User: The target is 5-carboxymethyl-2-hydroxymuconate isomerase from Methylophaga: MPHCIIEHSTSTATITTDAALVSTVHQAAIDSLLFEPAHIKTRSIAYQTFQLGDHHSHFIHVTVRLHQGRSEEQKKRLTNLIVERLCTTLPLTDITITAEAIDIDTHAYAKATLV

The starting binder is an antibody Fv: VH: EVQLVESGGGLVQPGGSLRLSCAASGFIFSDFPMNWVRQAPGKGLEWVGEIDTKANSYTTHYAESVKGRFTISRDDSKNSLYLQMNSLKTEDTAVYYCARVLRVEYPDGGYVNFVPPWGQGTTVTVSS VL: DIVMTQTPLSLSVTPGQPASISCKSSQSLLYNGHHNYLNWVLQKPGQSPQRLIYEASLLDSGVPDRFSGSGSGTDFTLKISRVEAEDVGVYYCMQDYSLYTFGQGTKLEIK

Computed backbone of the complex, before any changes:
Amino acid sequence: MPHCIIEHSTSTATITTDAALVSTVHQAAIDSLLFEPAHIKTRSIAYQTFQLGDHHSHFIHVTVRLHQGRSEEQKKRLTNLIVERLCTTLPLTDITITAEAIDIDTHAYAKATLV
Amino acid sequence: EVQLVESGGGLVQPGGSLRLSCAASGFIFSDFPMNWVRQAPGKGLEWVGEIDTKANSYTTHYAESVKGRFTISRDDSKNSLYLQMNSLKTEDTAVYYCARVLRVEYPDGGYVNFVPPWGQGTTVTVSS
Amino acid sequence: DIVMTQTPLSLSVTPGQPASISCKSSQSLLYNGHHNYLNWVLQKPGQSPQRLIYEASLLDSGVPDRFSGSGSGTDFTLKISRVEAEDVGVYYCMQDYSLYTFGQGTKLEIK
């Protein structure tokens, strides 16, 4: 059940859209082949107040929370793929892009679907 | 669709000059370092050189086999990469490809390079 | 320049059988004890080259898991657990530790 959480500066609105960020990360998660596509949940949040030590105008940080059991190699390929897709698909400039994968404790996770 | 299209190949005599072009589309060309790679007939791949982005001052690097004879340049406003080849030798006979580079840095200062896509290539023949 | 040496230069394999290709570099490709700057590239007949593996062992997106890479420092191996007809082509190791250099290539054919 991956949760893909995109955190970014509001300044990214000058170079891309939230919809494009969400679509790009969502498709990268599909293409990783680590997840059932129907289980992927992707969302973004913009920060109005931020400060960047590297002096770039923008940031994007992606956190993928996924069920434990994937190898470190699988998680490394996932985060590399996400960064690659953001850089190659979107008109990004003057920006730092990062991604990480964090295990969810499977024994402490609950889900319900209401139809 | 991401595309790289090489052009400008042909037949040239030893000691001659030729200029290759690579037209890029489907991505923000100015954001990526670019490579030239060649393949002599019946031989393996050989890296020729690279040019970095404006942010890194368009820094170039060359394989020893071409240093001093070949010059890589780019025009970001035209989405174009160039290879100027001077003092050509028969050993320069090859198919020439352009390729895109993306560097993803790790926290420890290491990095990974992604090298897709490659172009279709343009043929250079250096012969008397 | 870092010299990359592949063995064998040619392989003929029965479909469904394993294949193994060795790559040796003239100097260590290991950065910071953690990153091996070694890639495996496949050029299928009539196609442009495509990357299979980066950092010695990491599969690129869309590459079948019957491909695997191993090794560190100066000695690297590409393995195909079960060769298929679509695997024919020329396999190159390529270092990106200091600029770029390719091995000579290994031609894989089906018996």

Where does it sit?

Model: It lies along a target helix running roughly from Glu72 to Thr88, and reaches the following loop, Pro91 to Thr93. Binder residues carry HC or LC for heavy or light chain, and unlabelled residues are the target's. Numbering is sequential along each chain, not by an antibody scheme. All structures and outcomes here are computed predictions, with no affinity measurements behind them.

User: What does HC R100T/LC L59D do to affinity?

Model: It lowers predicted affinity sharply. HC Arg100 rests against Thr88 and LC Leu59 against Arg77, while the variant has no reliable pose. Threonine may be too short, or aspartate a poor substitute for a nonpolar contact. The start remains the reference, the best design so far, on which each round builds.

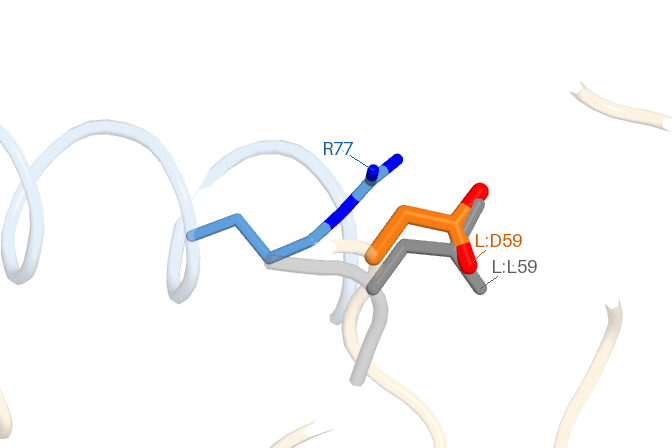
LC L59D beside Arg77, overlaid on the earlier pose, with the old side chain gray, the new one orange and target residues blue. The close-ups each come from a single predicted structure, whose polar contacts are dashed; the text follows the consensus of the predictions, so the two can differ.

User: Does HC Y106G/LC L59I disrupt association?

Model: Yes, predicted association weakens, so the reference stands. HC Tyr106 lies against Lys76 and hydrogen-bonds to Asn80, and glycine has no side chain for either job. Isoleucine also changes the shape facing Arg77. The variant cannot be placed with confidence, so the cause is uncertain.

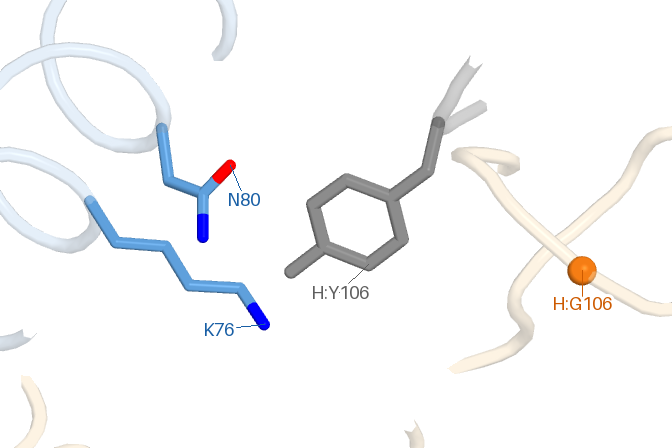
HC Y106G near Lys76 and Asn80, overlaid on the earlier pose.

User: Does LC Y54V/S61D favour binding or disfavour it?

Model: It disfavours predicted binding, and neither edit is kept. LC Tyr54, a framework residue, hydrogen-bonds to Asn80, which a valine side chain cannot do. LC Ser61 only grazes Asp31, Leu81 and Arg85. No dependable pose shows what aspartate does there.

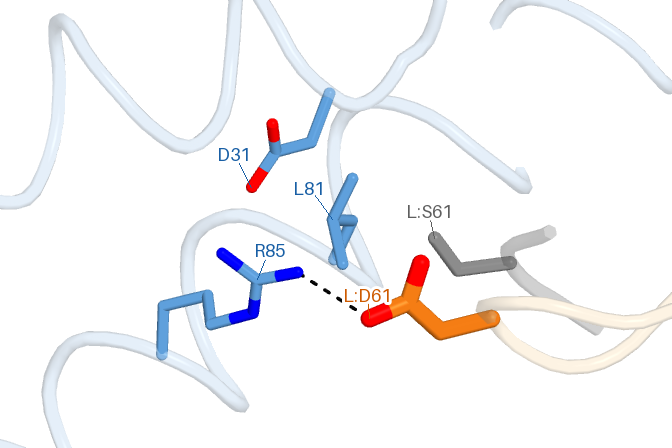
LC S61D among target Asp31, Leu81 and Arg85.

User: Give a verdict on LC H34R/D60Y: tighter, looser or the same?

Model: Much tighter, by prediction, and this becomes the reference. LC His34 has no lasting contact, whereas arginine forms a salt bridge with Glu72. LC Asp60 puts a negative charge near Glu84. Tyrosine makes no steady contact there, but LC Arg51 now pairs with Glu84, plausibly because the repelling acid is gone. Either edit, or both, could supply the gain.

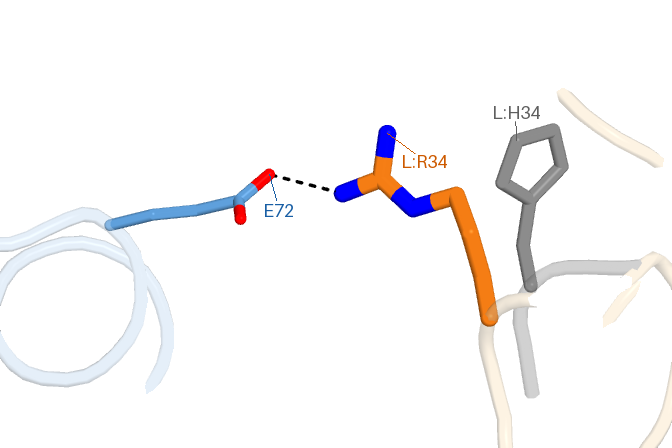
LC H34R beside Glu72.

User: Should HC V104K/LC Y54N be considered a gain-of-binding variant?

Model: No, it is predicted to lose binding heavily and is dropped. HC Val104 makes a nonpolar contact with Val83, a likely poor setting for charged lysine. Asparagine may be too short to replace LC Tyr54's hydrogen bond to Asn80. Both are inferences, since the variant's placement is unresolved.

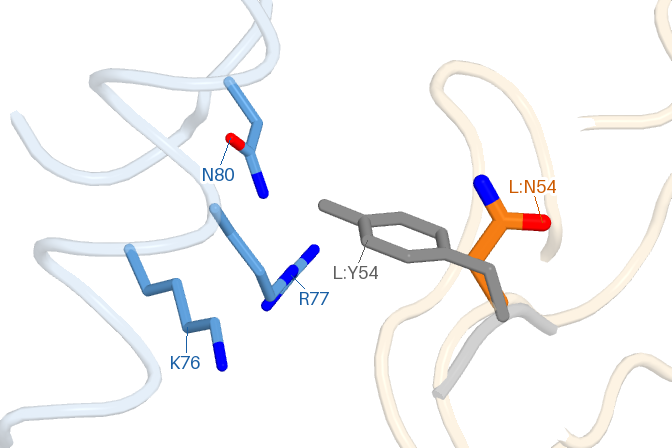
LC Y54N near Lys76, Arg77 and Asn80, overlaid on the earlier pose.

User: What does HC D31N/LC L59Y do to affinity?

Model: It raises predicted affinity, and both edits join the reference. HC Asp31 hydrogen-bonds to Thr93, while asparagine bonds to the backbone of Leu92 instead. LC Leu59 holds Arg77 through a backbone hydrogen bond; tyrosine both bonds to it and lies against it. An aromatic ring suits arginine's flat charged group, though this round cannot divide the credit.

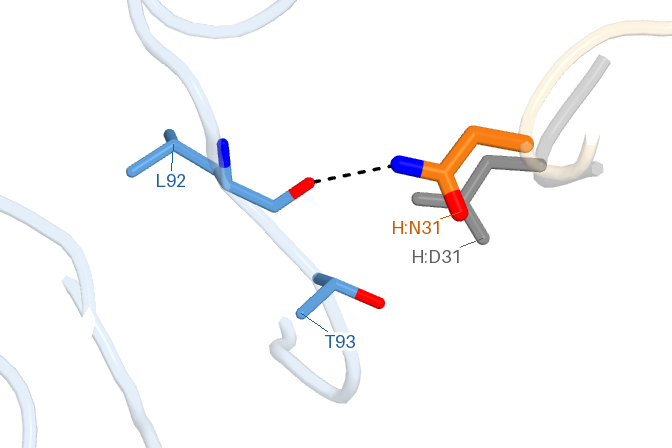
HC D31N beside Leu92 and Thr93.

User: Does LC S57F/Y59L disrupt association?

Model: Yes, modelled association suffers, and the reference holds. Phenylalanine loses LC Ser57's hydrogen bond to Glu73 and finds no stable replacement. The restored LC Leu59 merely brushes Arg77. That fits a useful role for tyrosine, although the phenylalanine may also cost something.

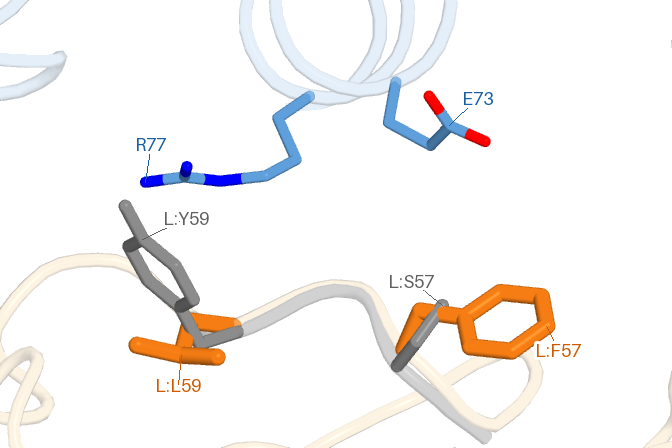
LC S57F/Y59L with Glu73 and Arg77.

User: Does HC L102Y/Y106L favour binding or disfavour it?

Model: It strongly disfavours predicted binding and is set aside, with no trustworthy pose. HC Leu102 nestles against Glu84 and Cys87, where tyrosine may be too bulky. HC Tyr106 covers Lys76 and Asn80, and leucine cannot reproduce its hydrogen bond to the latter.

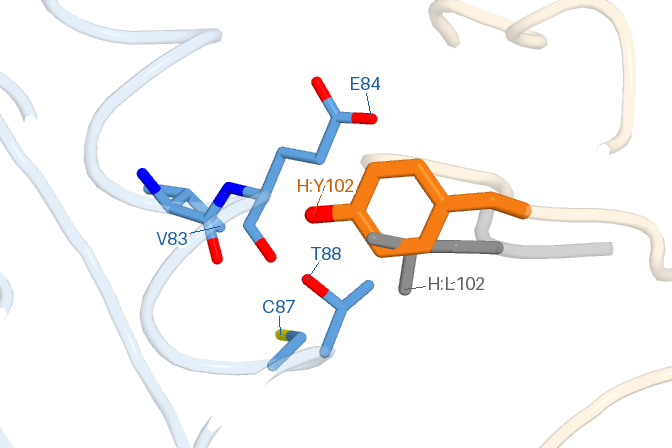
HC L102Y among Val83, Glu84, Cys87 and Thr88.

User: Is LC S57K/S61D tighter, looser or the same?

Model: About the same in the predictions, so the reference stays. Lysine turns LC Ser57's hydrogen bond with Glu73 into a salt bridge. LC Ser61 touches Leu81 and bonds to the backbone of target Asp31. Aspartate keeps the Leu81 contact and pairs with Arg85, but sits near target Asp31 and Glu84. Attraction and repulsion may cancel.

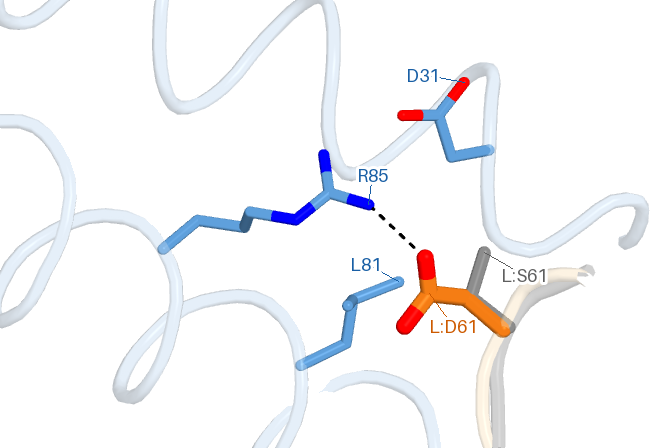
LC S61D with target Asp31, Leu81 and Arg85.

User: Does HC F114P/LC E55D count as a gain-of-binding variant?

Model: No, it loses predicted binding and is not kept. HC Phe114 spans Asn80 and Glu84, while proline scarcely reaches Glu84. HC Tyr106 also stops pressing against Asn80, although LC Tyr54 begins to. LC Asp55 preserves the salt bridge with Lys76, so the missing ring is a plausible cause, but the shorter acid may contribute.

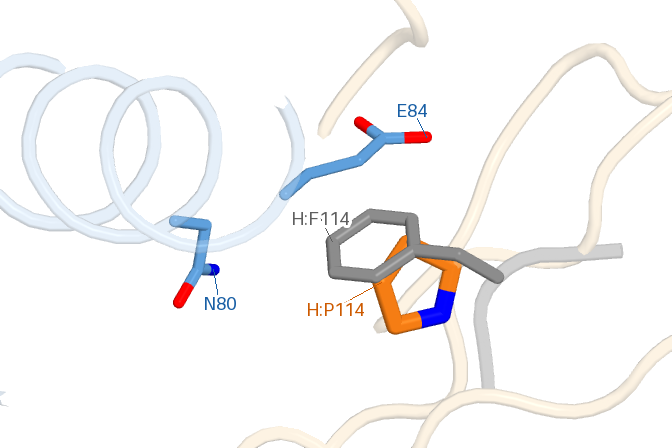
HC F114P beside Asn80 and Glu84.

User: What does LC E55K/S61G do to affinity?

Model: It lowers computed affinity greatly, leaving the reference unchanged. LC Glu55 pairs with Lys76, so lysine would probably turn attraction into repulsion. Glycine removes the LC Ser61 side chain from beside target Asp31 and Leu81. No clear pose confirms either effect.

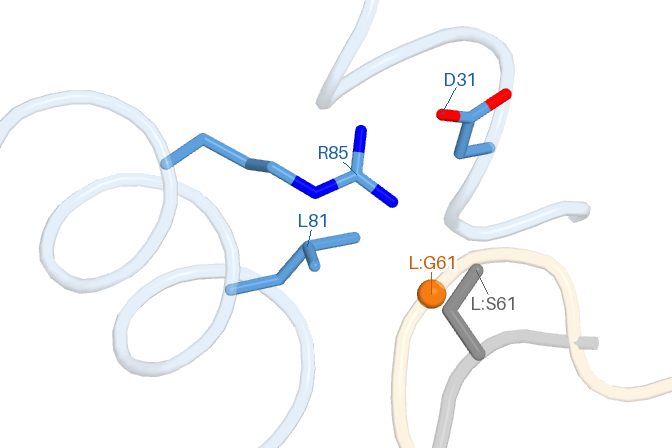
LC S61G near target Asp31, Leu81 and Arg85.

User: Does LC Y59W/S61I disrupt association?

Model: Yes, association is predicted to weaken, so neither edit stays. Tryptophan still leans on Arg77 but lacks tyrosine's hydrogen bond. Isoleucine touches target Asp31 and Leu81 but loses serine's bond to the backbone. HC Tyr106 also loses its packing against Asn80. Nonpolar bulk seems not to compensate.

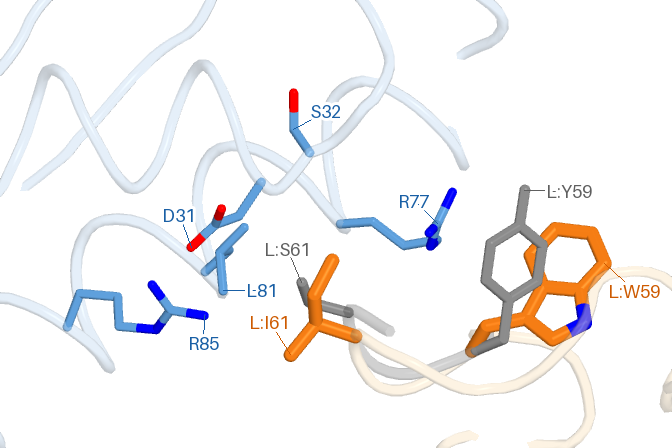
LC Y59W/S61I with target Asp31, Ser32, Arg77, Leu81 and Arg85.

User: Does HC N31F/R100L favour binding or disfavour it?

Model: It disfavours predicted binding by a wide margin and is discarded. Phenylalanine cannot replace HC Asn31's hydrogen bond to the Leu92 backbone, and leucine may not meet Thr88 as HC Arg100 does. The variant's pose is too uncertain to say more.

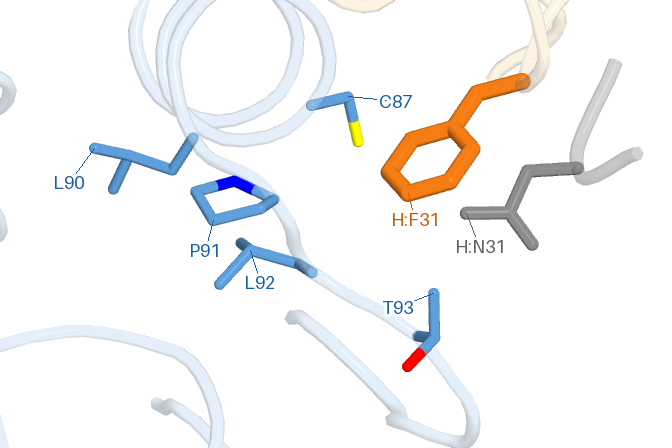
HC N31F near Cys87 and Leu90 through Thr93.

User: What is the verdict on HC P116K/LC S57A: tighter, looser or the same?

Model: Tighter, as modelled, and it becomes the reference. Neither proline nor lysine at HC 116 contacts the target steadily. Alanine gives up LC Ser57's hydrogen bond and only skims Glu73. The contacts do not explain the gain, though they suggest that bond is dispensable.

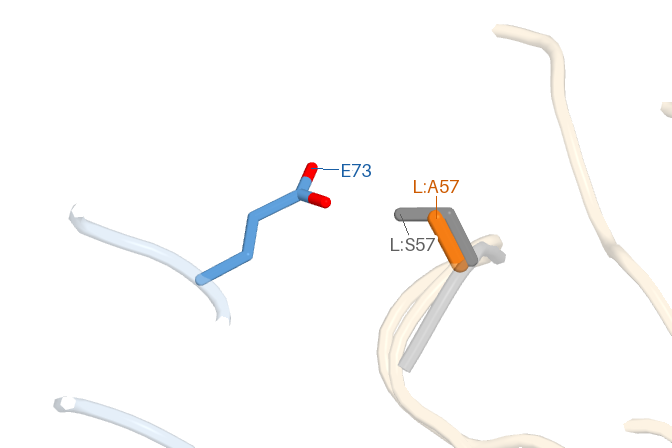
LC S57A beside Glu73.

User: Should HC N31K/R100S be considered a gain-of-binding variant?

Model: No, predicted binding falls steeply, and the reference stands. HC Lys31 bonds to Thr93 in place of the Leu92 backbone. Serine loses HC Arg100's contact with Thr88, and HC Tyr106 no longer lies against Asn80. A new hydrogen bond from HC Lys116 to Thr88 apparently cannot make up the difference.

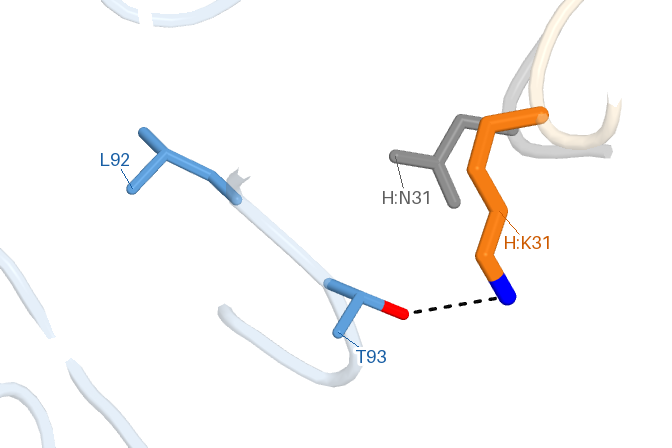
HC N31K with Leu92 and Thr93.

User: What does HC Y106V/LC S61Y do to affinity?

Model: It lowers expected affinity sharply and is dropped. Valine keeps none of HC Tyr106's contacts with Lys76 and Asn80. LC Ser61 touches Leu81, whereas tyrosine leans on target Asp31. Losses with glycine, leucine and valine point to HC Tyr106, although each comes with a second edit.

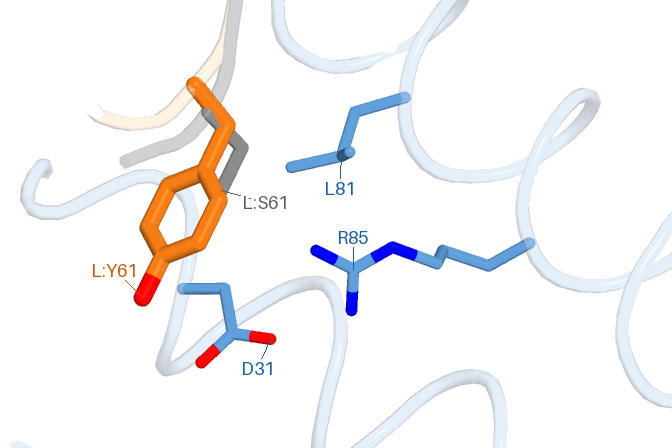
LC S61Y among target Asp31, Leu81 and Arg85.

User: Does LC Y54R/E55D disrupt association?

Model: Yes, predicted association is weaker, so the reference holds. Arginine keeps the hydrogen bond to Asn80 and also rests against it, while aspartate still pairs with Lys76. However, packing is lost between HC Tyr106 and Asn80, and between LC Leu58 and Arg77. The edits may preserve their own contacts while unsettling their neighbours.

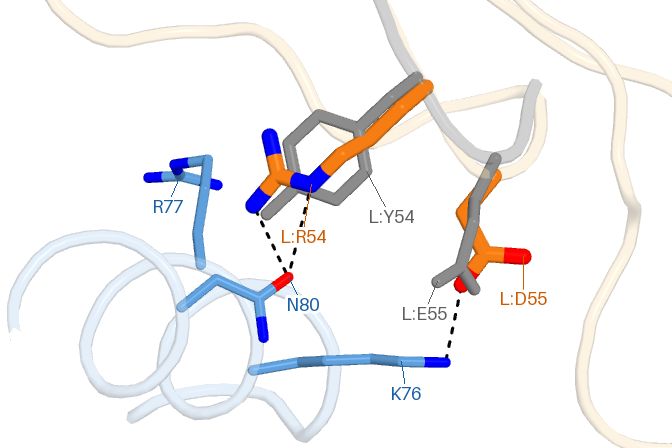
LC Y54R/E55D with Lys76, Arg77 and Asn80.

User: Which design is best overall?

Model: The one carrying HC D31N/P116K and LC H34R/S57A/L59Y/D60Y. It is predicted to bind far better than the start, with a confidently modelled interface. Its sequence is: VH: EVQLVESGGGLVQPGGSLRLSCAASGFIFSNFPMNWVRQAPGKGLEWVGEIDTKANSYTTHYAESVKGRFTISRDDSKNSLYLQMNSLKTEDTAVYYCARVLRVEYPDGGYVNFVKPWGQGTTVTVSS VL: DIVMTQTPLSLSVTPGQPASISCKSSQSLLYNGRHNYLNWVLQKPGQSPQRLIYEAALYYSGVPDRFSGSGSGTDFTLKISRVEAEDVGVYYCMQDYSLYTFGQGTKLEIK

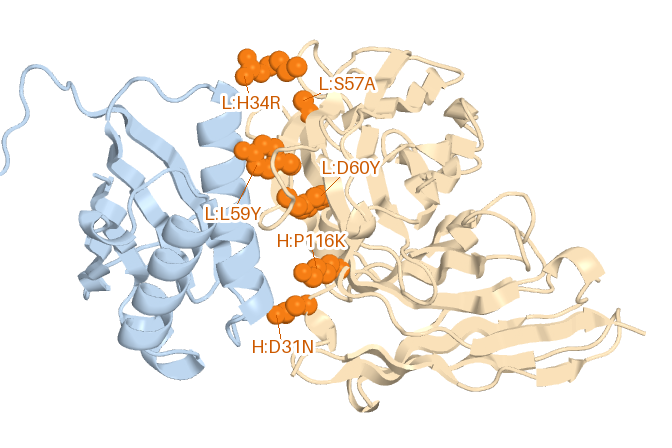
The whole final complex, with the target pale blue, the binder pale orange and side chains that differ from the start as orange spheres.

User: What does this target want from a binder?

Model: The predictions favour complementary charges along the helix: LC Arg34 for Glu72, LC Glu55 for Lys76 and LC Arg51 for Glu84. They favour aromatic residues around Asn80, where HC Tyr106 and LC Tyr54 make hydrogen bonds and HC Phe114 supplies packing. At Arg77 they prefer nonpolar LC Leu58 alongside LC Tyr59, which both packs and bonds.

Toward the loop, they favour aliphatic HC Val104, HC Leu102 and HC Ile28 against Val83, Cys87 and Pro91 respectively, long HC Arg100 against Thr88, and polar HC Asn31 at the Leu92 backbone. Small residues suffice at LC 57 and LC 61.

Because the edits come in pairs, single-position preferences remain inferences. With that limit, the predictions favour avoiding like charges opposite Lys76 or Glu84, charge against Val83, extra bulk at HC 102 or LC 61, shorter residues at HC 100, and loss of the rings around Asn80.